The target is the ribonuclease VapC from Planctomycetota.

Target sequence: MAESNLILIDTCIWLPFFNRPHSDEKRHLDRLLDENRAAITGEVLYEILVGFRRNEQADWVASALFGVALIEPTWDEWRAGARLVRELRARGHSIPLTDVLLSAVALERGCAVYTIDPHFDLIPRLLKFHPE

Starting binder: HPPDTPEEKEEREAIVLYAEKMLEGLFALKNPSPEAQRLIKEIQEVLKEESKVSIEEFRRRAKVLQRKAFEIMQASL

All structures and binding outcomes described here were computed, not measured.

The first mutant, L77->E, was predicted to impair binding. The binder's C-terminal leucine had rested against the target's F18 and F52, and the glutamate version could not be placed reliably. A carboxylate is probably a poor partner for those aromatic rings, and the starting design remained the incumbent.

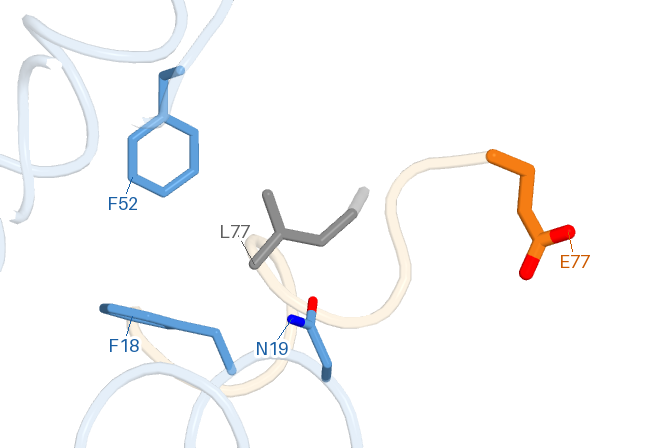
L77->E laid onto the earlier design's pose near target F18, N19 and F52, with the old side chain gray, the new one orange and target residues blue. The close-ups each come from a single predicted structure, whose polar contacts are dashed; some don't hold up in repeat predictions, and the text doesn't count them.

With E20->N + A69->N, predicted affinity rose sharply, and this mutant became the incumbent. Binder position 20 made no persistent target contact before or after. In helix 3, A69 had simply touched the target's W60, whereas N69 hydrogen-bonded to it. The binder's I72 and S76 also reached W60 and its L77 met target Q57, although its M73 left target F18. The new hydrogen bond is a plausible cause, but the swaps were not tested separately.

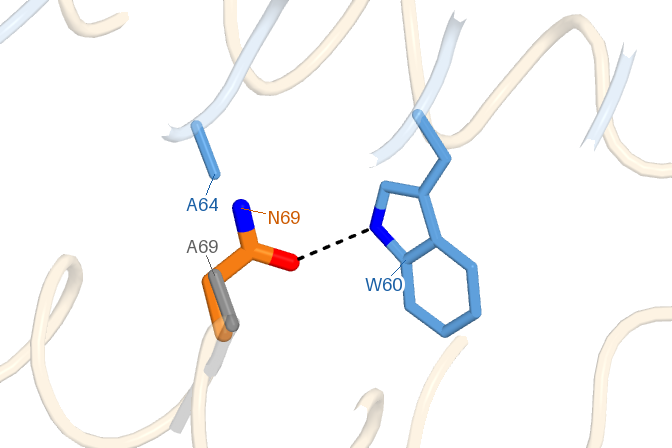
A69->N with target W60 and A64.

F70->V was predicted to destabilize the complex severely. From helix 3, the phenylalanine had spanned the target's F17, F18, L33, A64 and L65, while valine reached only F17. The binder's M73 regained target F18, but a short, branched side chain apparently left too much of this hydrophobic patch unfilled.

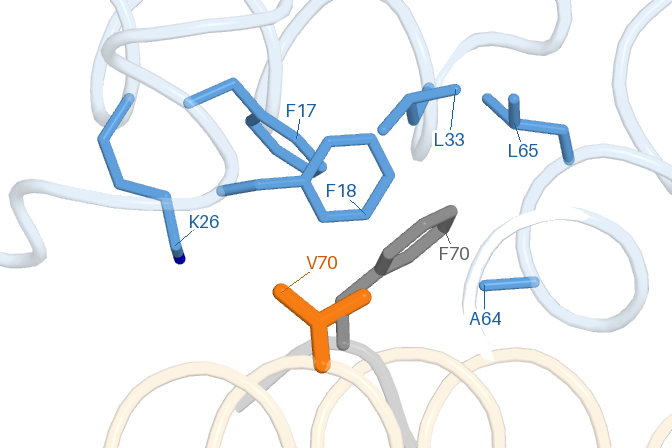
F70->V among target F17, F18, K26, L33, A64 and L65.

Predicted affinity also fell steeply for K21->Q + L29->W. Glutamine in helix 1 kept the lysine's contact with target F66. In the following loop, tryptophan extended the leucine's contact with target W60 to E56 and Q57, while the binder's K30 lost E56. The bulky ring may have disturbed the loop, though either swap could have been responsible.

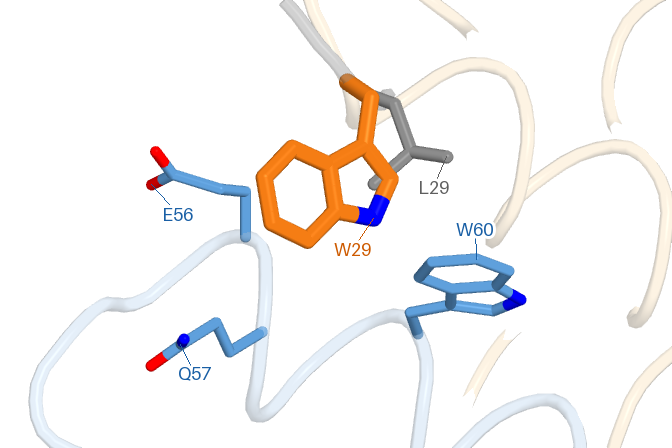
L29->W beside target E56, Q57 and W60.

L29->M + R67->H was predicted to impair binding badly. Methionine touched the target's W60 and E56, and the binder's K30 again lost E56. In helix 3, R67 had formed salt bridges with the target's D30 and D34, which histidine only grazed. Histidine is shorter and mostly neutral, so lost charge pairing is a likely contributor.

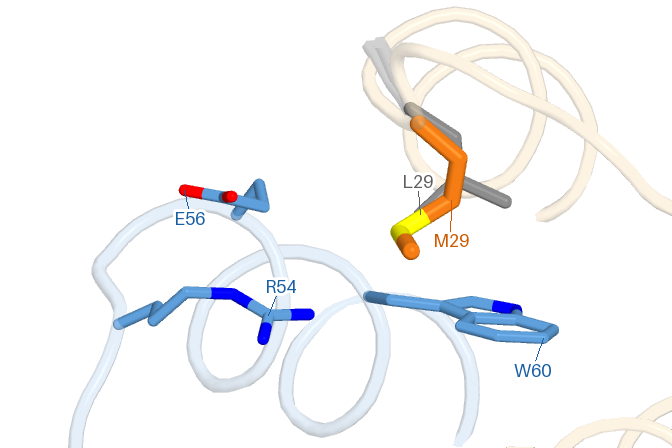
L29->M near target R54, E56 and W60.

For K63->L + Q74->V, predicted affinity dropped a long way, and no dependable binding arrangement emerged. Both original residues had made polar contacts from helix 3. K63 had hydrogen-bonded to the target's N36 and L33 backbone while lying against D34, and Q74 had bonded to the target's F17 backbone beside F18 and K26. Neither aliphatic replacement could supply such bonds, but their shares of the loss are unknown.

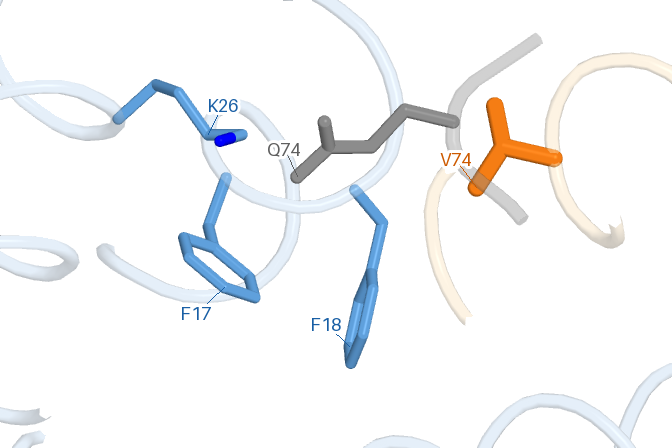
Q74->V with target F17, F18 and K26.

R67->Y on its own was predicted to destabilize the complex greatly. Tyrosine still leaned on the target's D30 but could not form the arginine's salt bridges to D30 and D34. A new salt bridge between binder E71 and target K26 did not compensate, suggesting that this acidic spot needed a positive partner.

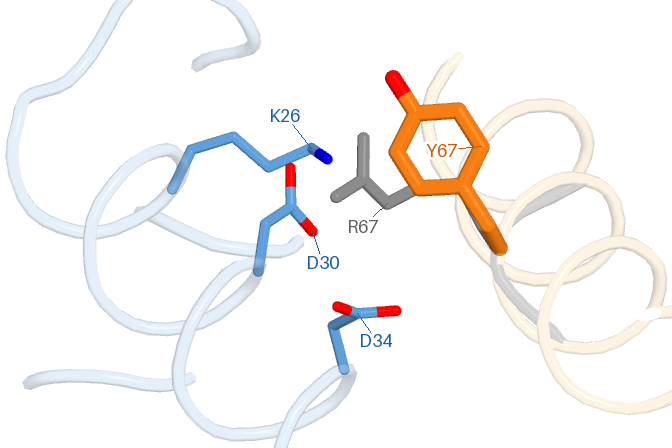
R67->Y near target K26, D30 and D34.

R67->Q likewise brought a large fall in predicted affinity. Glutamine held no lasting contact with the target, and the binder's K63 slipped off target D34 as well. Polarity without arginine's charge and reach seemed insufficient for the aspartates.

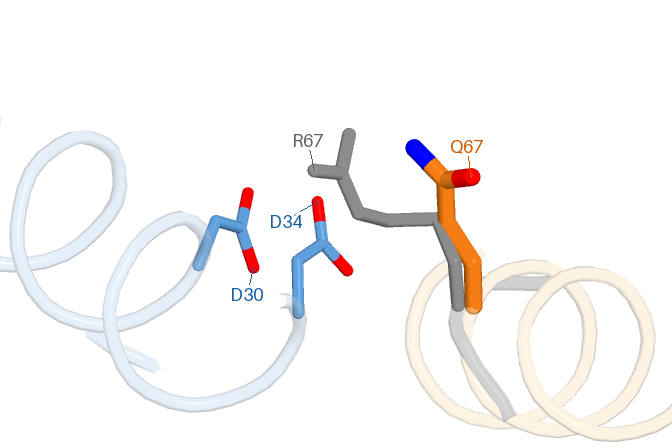
R67->Q with target D30 and D34.

The loop swap K30->F was predicted to impair binding heavily. The binder's lysine had lain against the target's E56, which phenylalanine hardly reached. No salt bridge had been seen there, but a flexible, positive side chain presumably suited that acidic neighbor better than an aromatic ring did.

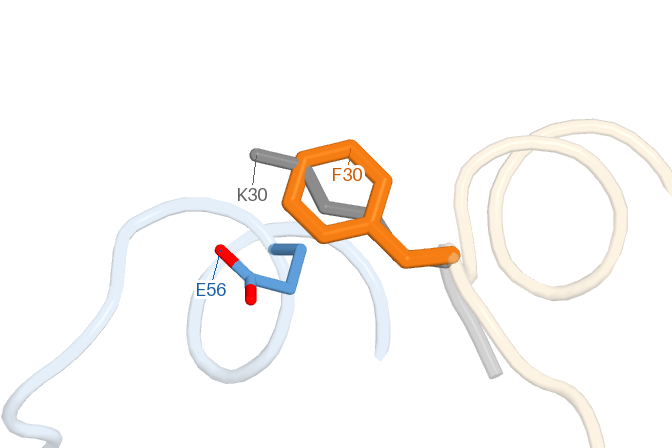
K30->F beside target E56.

Predicted affinity fell with F70->Y, though less than with valine. Tyrosine kept the target's F17, F18, L33 and A64 and added a hydrogen bond to the A64 backbone, but lost L65. The new bond may not have repaid the cost of fitting a hydroxyl into a greasy pocket.

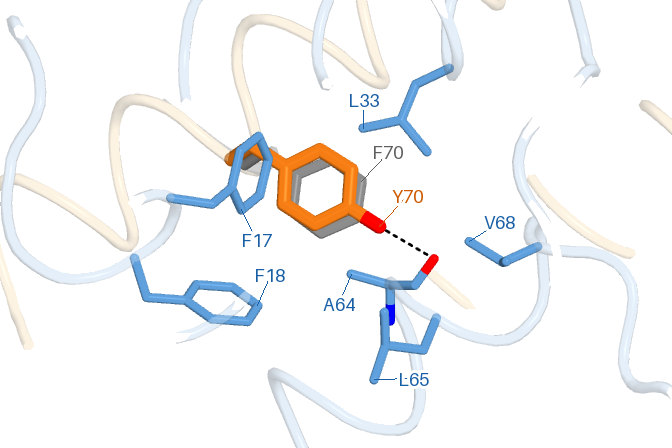
F70->Y among target F17, F18, L33, A64, L65 and V68.

L26->Y, in helix 1, was predicted to destabilize the complex. Tyrosine contacted the target's W60 as leucine had, and binder L77 picked up target F18. However, the binder's N69 lost its hydrogen bond to W60 and its K30 lost target E56, so the larger ring may have unsettled neighboring contacts.

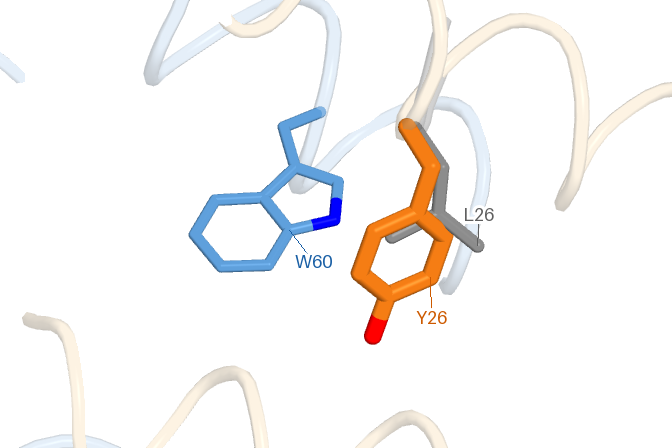
L26->Y against target W60.

L26->W lowered predicted affinity too. It kept the contact with target W60 but caused the same losses as tyrosine, and binder I72 also came away from W60. Gains by the binder's M73 and L77 on target F18, and by L77 on W60, did not offset this. Both aromatic swaps pointed to limited room around W60.

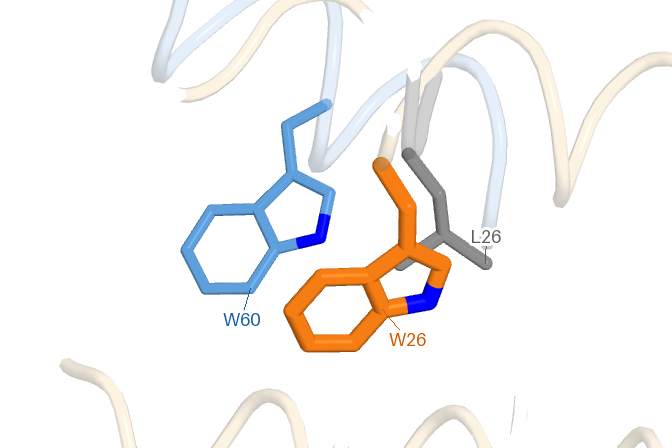
L26->W against target W60.

L29->V + Q74->M was predicted to impair binding substantially. Valine still touched the target's W60. Methionine stayed among the target's F17, F18 and K26 but lacked the glutamine's hydrogen bond to the F17 backbone. The binder's F70 also lost target F18 and L33, and its K30 lost target E56. That hydrogen bond may have helped seat helix 3, although the loop swap could also have mattered.

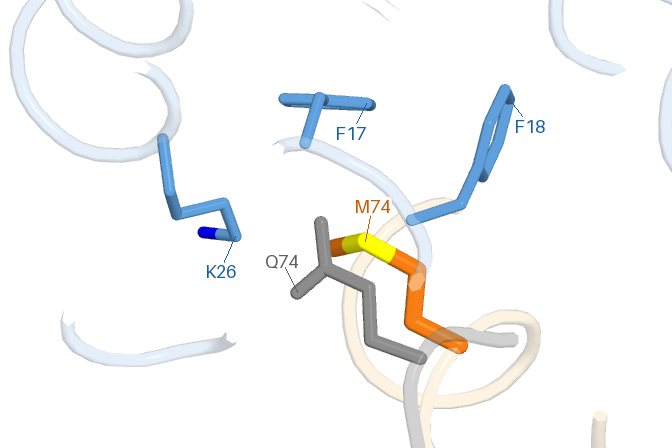
Q74->M with target F17, F18 and K26.

N69->W produced a steep drop in predicted affinity, and the mutant had no trustworthy placement on the target. The asparagine's hydrogen bond to target W60 was given up. Since alanine had also been accommodated here, tryptophan was probably too large for the site.

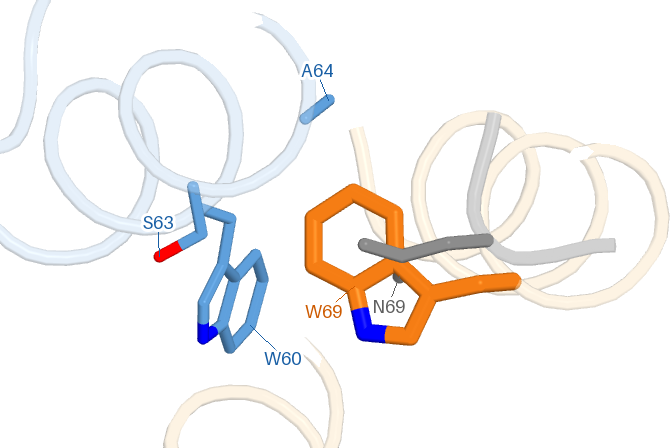
N69->W near target W60, S63 and A64.

L17->I + I72->L left predicted affinity essentially unchanged. Binder position 17 in helix 1 still touched the target's F66, and position 72 in helix 3 still touched its W60. Binder L77 gained W60, while binder R67 lost its salt bridge to target D30. The exchange of isomers appeared to be tolerated, but the incumbent was retained.

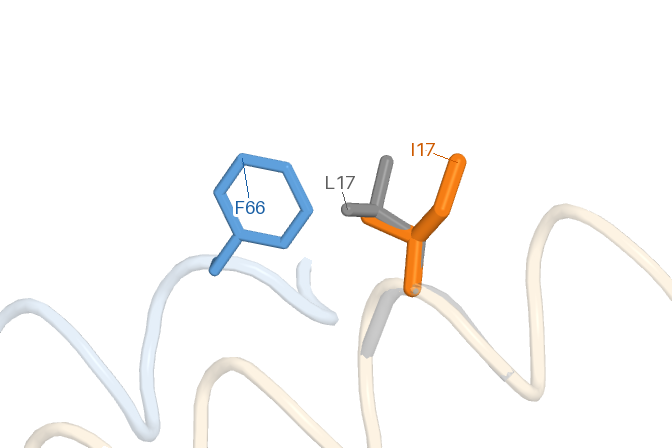
L17->I beside target F66.

M73->I was predicted to improve binding, and this mutant became the incumbent. In helix 3, methionine had touched the target's W60, V61 and A64; isoleucine kept W60 and V61 and exchanged A64 for F18. Binder L77 shifted from target Q57 to F18, and binder R67 lost its salt bridge to target D30 but kept the one to D34. The stiffer, branched side chain may have fitted this hydrophobic surface more snugly. Reaching F18 was unlikely to be the whole explanation, since methionine had done so in several poorer mutants.

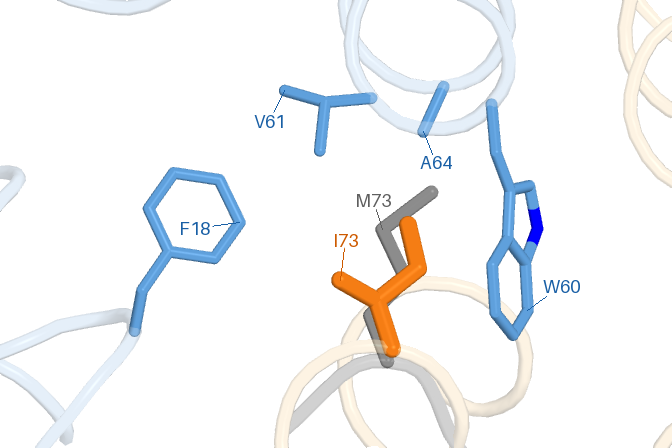
M73->I among target F18, W60, V61 and A64.

Against this incumbent, L29->A + R67->Y was predicted to destabilize the complex. Alanine kept target W60 but lost E56, and the binder's K30 lost the backbone hydrogen bond it had been making to E56. Tyrosine lay against target D30 without the salt bridge to D34, and binder E71 again paired with target K26. The result agreed with the earlier tyrosine mutant, though the alanine's effect could not be separated.

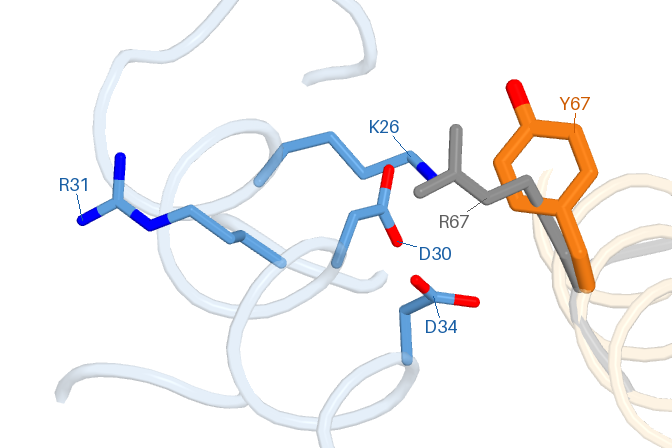
R67->Y near target K26, D30, R31 and D34.

Predicted affinity fell markedly with L26->R + R67->K. Arginine at 26 still contacted the target's W60, but brought a charge to a hydrophobic site, and the binder's K30 lost its backbone bond to target E56. Lysine at 67 preserved the positive charge yet only brushed target D34. Arginine's longer reach and broad guanidinium group may therefore matter at 67, although the other swap clouded that inference.

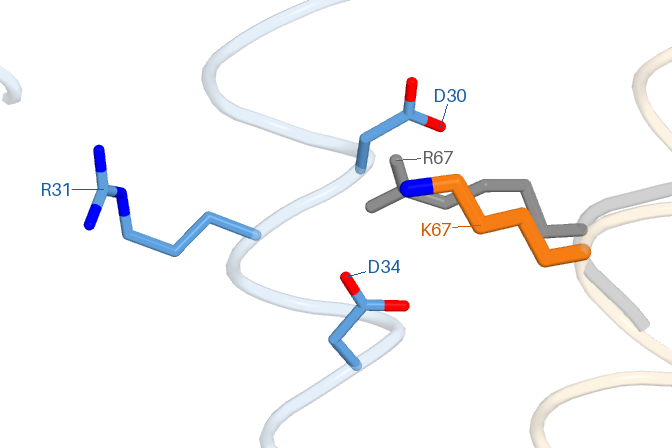
R67->K near target D30, R31 and D34.

Y18->L + I72->V was predicted to impair binding. In helix 1, the binder's Y18 had hydrogen-bonded to the target's A64 backbone and covered A64, F66 and G67, whereas leucine only skimmed F66 and G67. Valine kept its contact with target W60, and binder R67 recovered its salt bridge to target D30. The missing tyrosine seemed the likelier cause, but it was not tested alone.

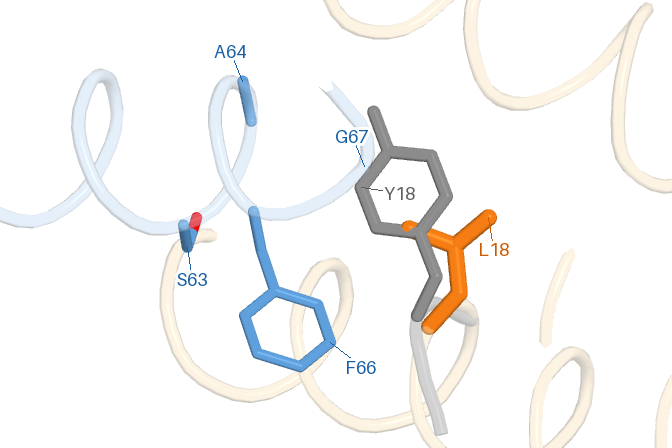
Y18->L with target S63, A64, F66 and G67.

The best design overall carried E20->N + A69->N + M73->I. It was predicted to bind far better than the starting design, with a confidently modelled interface.

Final binder: HPPDTPEEKEEREAIVLYANKMLEGLFALKNPSPEAQRLIKEIQEVLKEESKVSIEEFRRRAKVLQRKNFEIIQASL

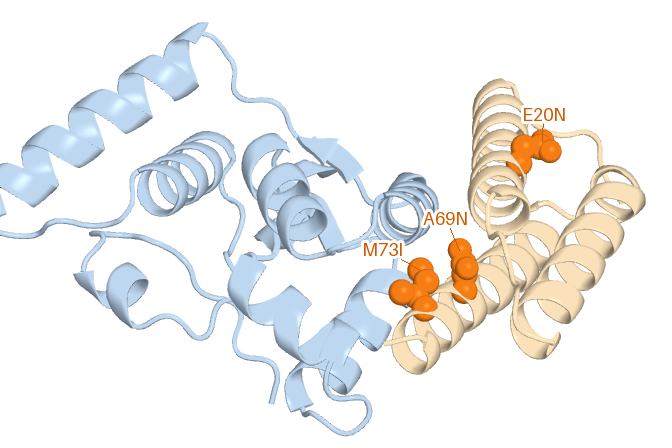
The final complex, with the target pale blue, the binder pale orange and side chains that differ from the start shown as orange spheres.

The predictions favored a binder whose helix 3 filled the target's hydrophobic surface with closely fitting side chains: phenylalanine at 70 against F17, F18, L33, A64 and L65, isoleucine at 73 against F18, W60 and V61, and leucine at 77 against F18 and F52. Around the target's W60, they favored modest sizes, with leucine at binder position 26 and a hydrogen-bonding asparagine at 69, although the asparagine's benefit was seen only alongside E20->N.

At the polar edges, the predictions favored arginine at binder position 67, facing the target's D30 and D34, and lysine at 30, beside the target's E56. Mutants with paired swaps gave weaker support for keeping the binder's L29 and the hydrogen bonds that its Y18, K63 and Q74 made to the target backbone. The changes to avoid were large aromatics at binder positions 26, 30 and 69, a smaller or hydroxyl-bearing residue at 70, an acid at 77, and loss of the arginine at 67.